Designing a minibinder against a DUF2442 protein

The target is a DUF2442 domain-containing protein from Chloroflexota. Its binding site is a hydrophobic patch bordered by an arginine-bearing helix, an acidic stretch and a loop carrying a phenylalanine.

Target sequence: MSEQRIFDAKLYRVSDFEIVADYTLRVKFNDGTERVIDFEPLLRGPVFGPLRDRALFAQVKLEANFGALEWPTGADIDPTILHDWPEHAPSIIERRREQFAVSVIGGGSA

Starting binder, 74 residues: SLEELEEEILKEMEKNERFIIMIEEMKIIMKRIKERGLKDKVSDLLREAKEYLKQGDYKKTKEVKKKIKEILEQ

Modelled complex:
């Protein structure tokens, strides 16, 4: 006898998504959770920066093997990061601030 | 050790903003490796990932990450 879907705790997969604003997706997960995520703070640098082009951002698709979101540029985001976005976003934003502060001090302030 | 390799990987990722999201993913992956006792099974892949990280090669680093995730999901 097999069960239809047996999930270990914290094995999340995106099941569906919808673009609801310029860089904002409504994302549904296999556990029934739904998140509205604004990706604009991530759209910097050589990997994610190109996605500031709205047409390119809109080409996001569900990656079937891991249930991740993936863009044609090869950028992708793991479903666990998306599911626990409030937990991970502060760390990502803080890392950007630290990189900016180092660049300003090291490159600009001398 | 796996702890030294983890530290080296994360430090290398912090040098290059293209990996800013992947750092969070790698922390999750490393925790799962430790919990499942899979250090020996993935250590060569982790070293391979580190070399691609040093080159700034996002695509190949992502491909190695996916191979590690496949092992974790077995």
């Amino acid at each position: 006898m097999s069960e239809q879907r047996i999930f270990d705790a914290k094995l999340y997969r995106v099941s569906d998504f919808e673009i609801v604003a310029d860089y904002t997706l409504r994302v549904k997960f296999n556990d029934g959770t739904e998140r509205v995520i604004d990706f604009e703070p991530l759209l910097r640098g050589p990997v994610f920066g190109p996605l500031r082009d709205r047409a390119l951002f809109a080409q996001v698709k569900l990656e079937a093997n891991f249930g991740a979101l993936e863009w044609p540029t090869g950028a992708d985001i793991d479903p666990t990061i998306l599911h626990d976005w409030p937990e991970h976003a502060p760390s990502i934003i803080e890392r950007r601030r630290e990189q900016f502060a180092v660049s300003v001090i090291g490159g600009g302030s001398a | 050790s796996l702890e030294e390799l983890e530290e080296e990987i994360l430090k290398e990722m912090e040098k290059n903003e293209r990996f800013i999201i992947m750092i969070e993913e790698m922390k999750i992956i490393m925790k799962r490796i430790k919990e499942r006792g899979l250090k020996d099974k993935v250590s060569d892949l982790l070293r391979e990932a580190k070399e691609y990280l040093k080159q700034g090669d996002y695509k190949k680093t992502k491909e190695v990450k996916k191979k590690i995730k496949e092992i974790l999901e077995q």

Binder helix 2 lies over the target's patch of Leu42, Phe48 and Ile92, while helix 4 faces target Phe66, Glu70, Asp76 and Asp78. Each trial mutates the template, meaning the best binder so far. All structures and changes in binding described here come from computation, not from measurement.

1. Lys69Leu replaces a helix 4 lysine that rests on target Phe66 and forms a salt bridge with Asp78. The variant ranks lower. Leucine only grazes target Leu11, and the binder shifts, suggesting that the bridge helps position the starting design.

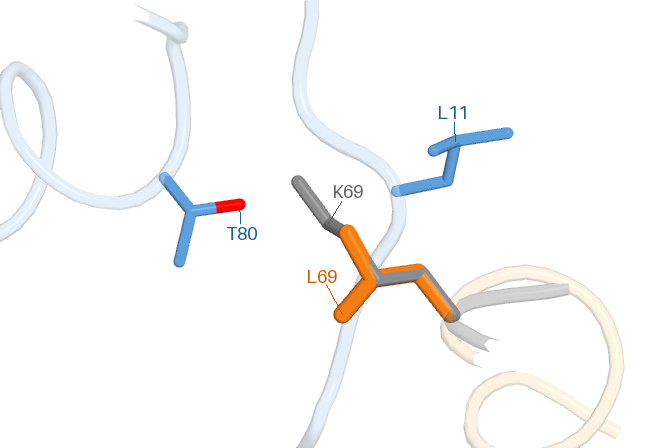
Lys69Leu near target Leu11 and Thr80, with the old binder laid onto the new pose, the old side chain gray, the new one orange and target residues blue. Only one of the repeated predictions is pictured each time, with dashes for its possible hydrogen bonds; only those that persist from model to model count as bonds in the text.

2. Ile21Phe alters a helix 2 residue seated among target Leu42, Phe48, Ile77 and Ile92. Computed binding goes down. The binder can no longer be placed reliably, perhaps because the ring is too large for this patch.

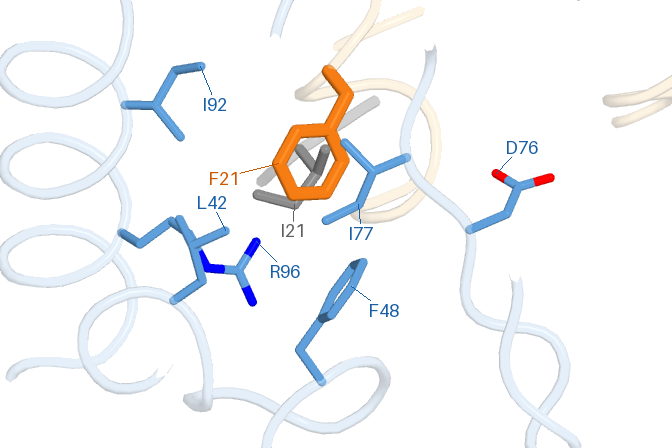
Ile21Phe with target Leu42, Phe48, Ile77 and Ile92.

3. Ile20Asp puts an acid on helix 2 where isoleucine lies against target Arg95 and Arg96. The ranking hardly moves. Aspartate keeps both contacts and bridges to Arg96, but binder Glu14 loses its bridge to target Arg95, so gain and loss may cancel.

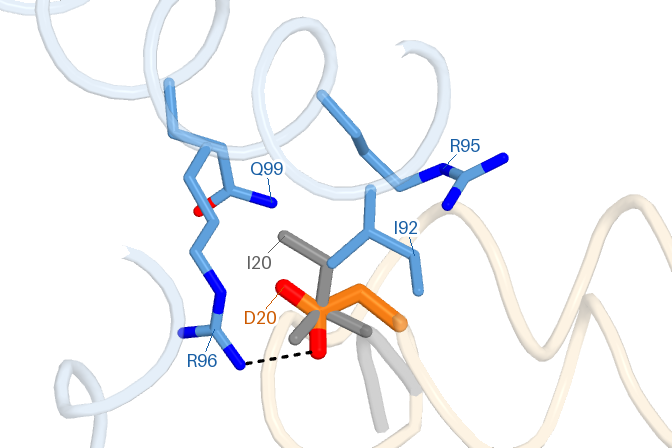
Ile20Asp beside target Arg95 and Arg96.

4. Glu73Leu changes a residue near the end of helix 4 that touches target Phe66. It scores about level with the template. Leucine touches the same ring, so this contact seems not to need a charge.

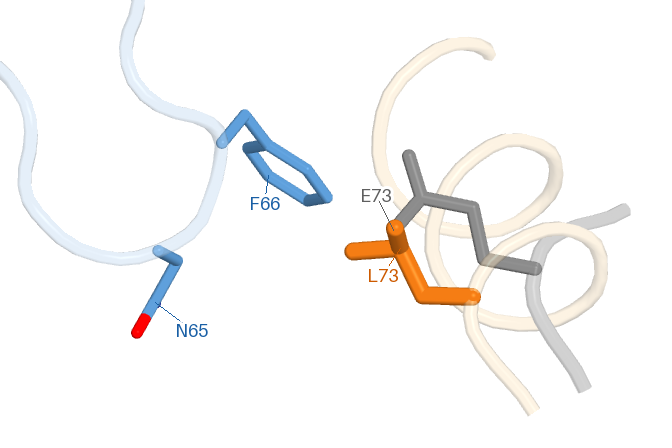
Glu73Leu with target Asn65 and Phe66.

5. Ile21Val removes one carbon from the side chain that meets target Leu42, Phe48, Ile77 and Ile92. The variant ranks far higher and becomes the template. Valine keeps these contacts except Ile77, while binder Glu24 gains contact with target Ile81 and binder Arg32 hydrogen-bonds to target Thr80. A smaller residue probably lets the helix settle better, which also fits the phenylalanine result.

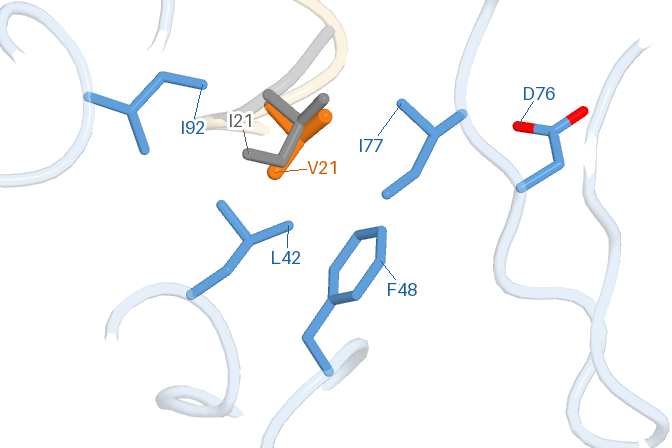
Ile21Val among target Leu42, Phe48, Ile77 and Ile92.

6. Arg32His replaces the helix 2 arginine that now hydrogen-bonds to target Thr80. Computed binding is essentially unchanged. Histidine gives up that bond and merely brushes target Leu11. Either the bond matters little, or new contacts elsewhere make up for it.

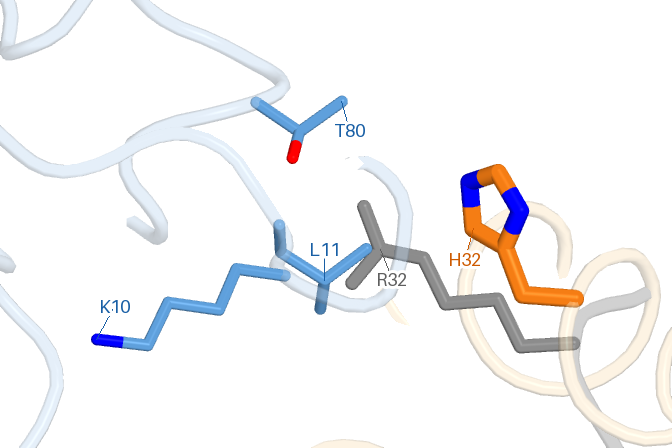
Arg32His near target Lys10, Leu11 and Thr80.

7. Glu73Met exchanges the glutamate lying against target Phe66 for a flexible, nonpolar residue. It ranks alongside the template. Methionine preserves the contact, as leucine does, and its hydrophobicity apparently adds little.

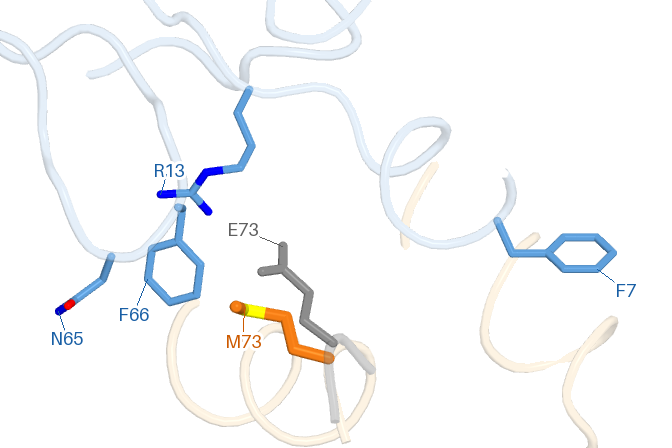
Glu73Met with target Phe7, Arg13, Asn65 and Phe66.

8. Glu25Arg reverses the charge of a helix 2 glutamate that touches target Asp78 and sits near Asp76. The variant scores far below the template. No dependable binding arrangement emerges. Simple electrostatics would favor arginine here, so the glutamate may have a role that outweighs the apparent repulsion.

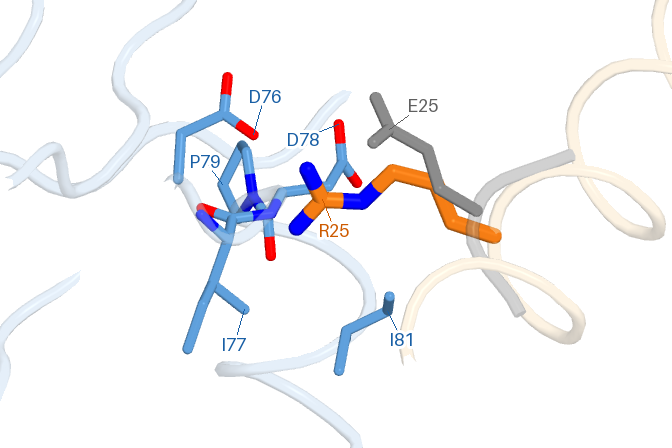
Glu25Arg laid onto the earlier design's pose, near target Asp76, Asp78 and Ile81.

9. Glu25Lys substitutes a slimmer cation for the same glutamate beside target Asp76 and Asp78. Computed binding goes down sharply. The binder's placement is again uncertain, which suggests that the trouble is not peculiar to arginine's broad head group.

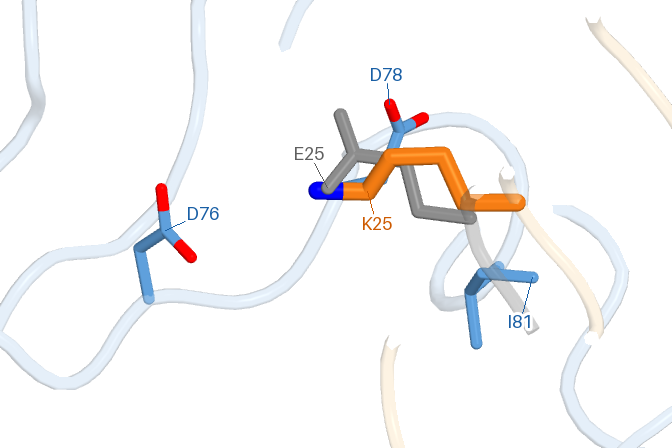
Glu25Lys with target Asp76, Asp78 and Ile81.

10. Glu24Met replaces a helix 2 glutamate that hydrogen-bonds to target His88 and Ser91 and leans on Ile81 and Ile92. This design ranks far lower. Methionine lies against target His88 and Ile92 but makes neither hydrogen bond, and nonpolar contact is apparently a poor substitute.

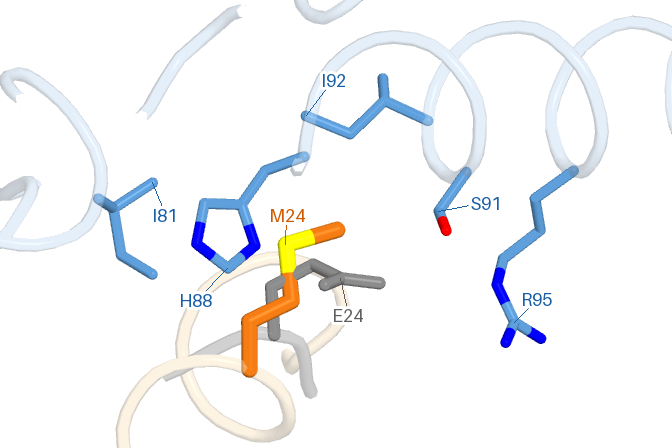
Glu24Met among target Ile81, His88, Ser91 and Ile92.

11. Glu73Thr shortens the side chain that reaches target Phe66 from the end of helix 4. The ranking stays about the same. Threonine loses the ring and only skims target Leu11, so the contact made from this position looks dispensable.

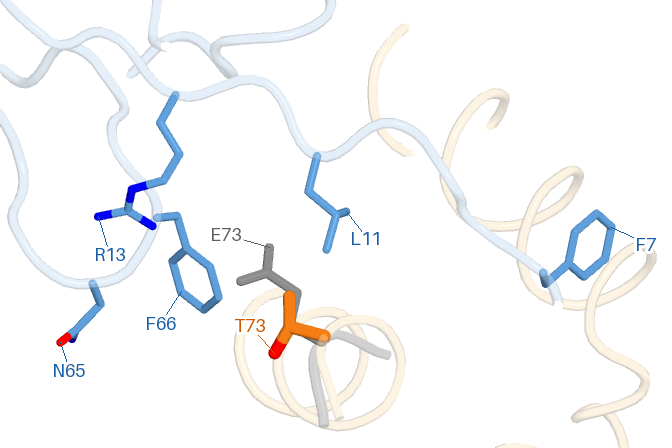
Glu73Thr near target Leu11, Asn65 and Phe66.

12. Arg18Glu reverses the charge of a binder loop residue resting on target Val47. It scores below the template. Glutamate touches target Pro46 as well as Val47, but neighboring binder Glu17 loses its packing against target Arg96. Adjacent acids may unsettle the loop.

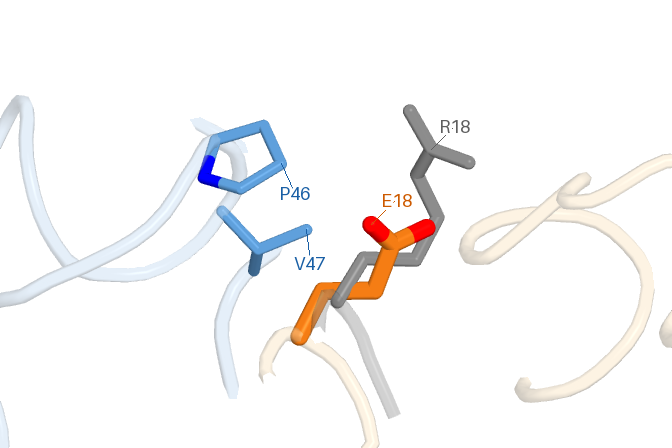
Arg18Glu beside target Pro46 and Val47.

13. Ile23Asp changes a helix 2 residue with only a glancing contact to target Arg95. Computed binding holds steady. Aspartate finds no consistent partner on the target, as might be expected at the margin of the interface.

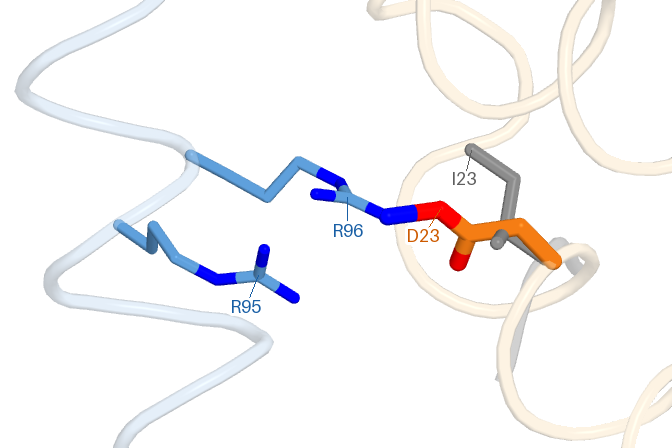
Ile23Asp with target Arg95 and Arg96.

14. Lys66Phe places an aromatic ring on helix 4, where the binder's lysine lies against the target's Phe66. The variant ranks far below the template. The two rings meet, but the binder moves: its Glu17 loses target Gly45, and its Ile20 loses target Ile92 and Arg96. Accommodating the ring seems to cost contacts across the site.

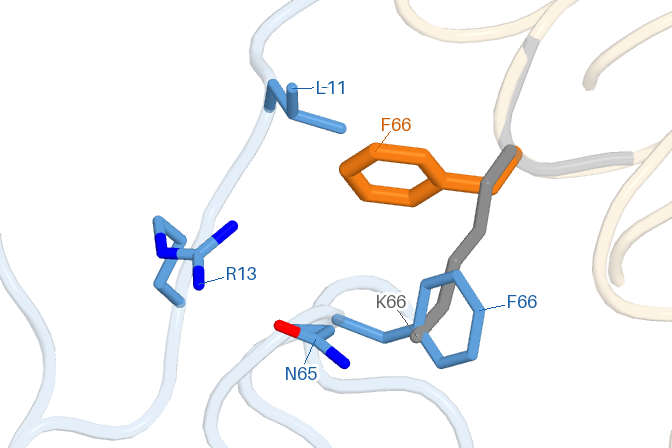
Lys66Phe near target Asn65 and Phe66, with the old binder laid onto the new pose.

15. Lys69Leu, now on the Val21 template, removes the lysine that touches target Phe66 and pairs with Asp78. It scores about the same as the template. Leucine stays on the ring, and binder Lys65 picks up a salt bridge to target Asp78. That compensation may explain the contrast with trial 1: a mutation's effect can depend on its background.

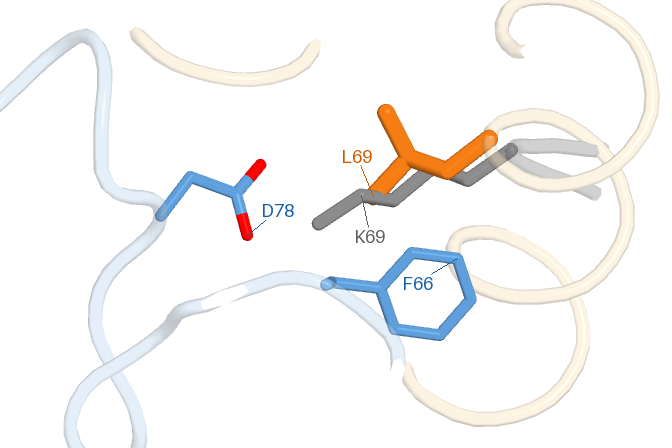
Lys69Leu with target Phe66 and Asp78.

16. Glu25Met takes the negative charge away from the position next to target Asp76 and Asp78. Computed binding goes down steeply. Methionine contacts target Asp78, Thr80 and Ile81, while binder Glu17, Ile20 and Arg32 each lose contacts. Positive charge alone therefore seems unable to account for the losses at position 25.

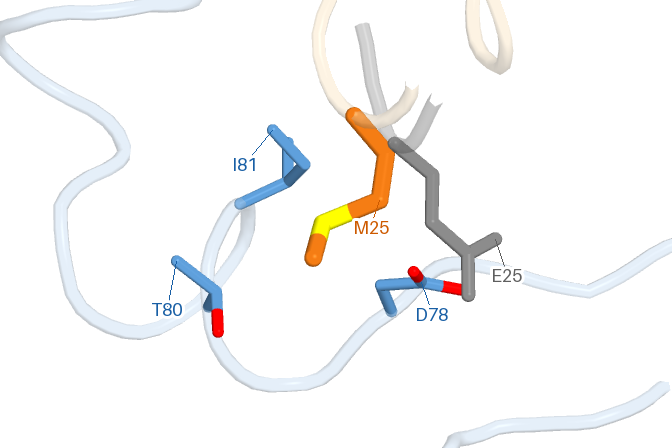
Glu25Met beside target Asp78, Thr80 and Ile81.

17. Glu25Tyr sets a polar aromatic residue where glutamate touches target Asp78. It ranks far lower. Tyrosine rests on target Asp78 and Ile81, and binder Val21 parts from target Leu42. Glutamate hydrogen-bonds to the backbone of target Asp78 in several models, but not in the template, so the contacts do not fully explain its advantage.

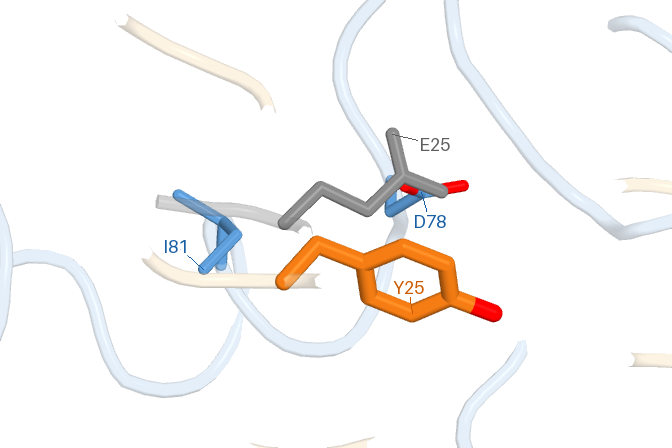
Glu25Tyr with target Asp78 and Ile81.

18. Lys65Arg exchanges one cation for another at a helix 4 salt bridge to target Asp76. The variant scores above the template and takes its place. Arginine makes the same bridge. Its guanidinium group may engage the carboxylate with better geometry, though no new contact accounts for the gain.

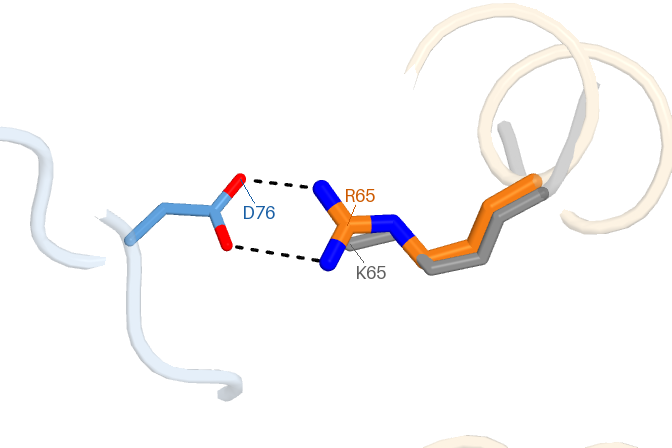
Lys65Arg beside target Asp76.

The best design is Ile21Val/Lys65Arg. It ranks far higher than the starting binder, and its interface is predicted with confidence.

Final sequence: SLEELEEEILKEMEKNERFIVMIEEMKIIMKRIKERGLKDKVSDLLREAKEYLKQGDYKKTKEVRKKIKEILEQ

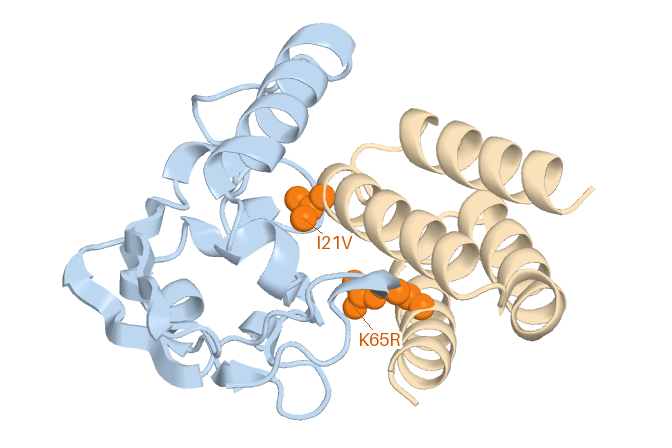
The whole final complex, with the target pale blue, the binder pale orange, and binder Val21 and Arg65 as orange spheres.

On helix 2, the predictions favor a small, branched hydrophobic residue at position 21, facing target Leu42, Phe48 and Ile92, with valine preferred to isoleucine. They favor glutamate at 24, where it hydrogen-bonds to target His88 and Ser91, and at 25, despite its acidic neighbors. On helix 4, they favor cations facing the target's acids, with arginine at 65 for target Asp76 and, apparently, a lysine within reach of target Asp78.

Binder positions 20, 23, 32 and 73 tolerate the substitutions tried, without a predicted gain. The changes to avoid are phenylalanine at binder position 21 or 66, glutamate at 18, and loss of the glutamate at 24 or 25.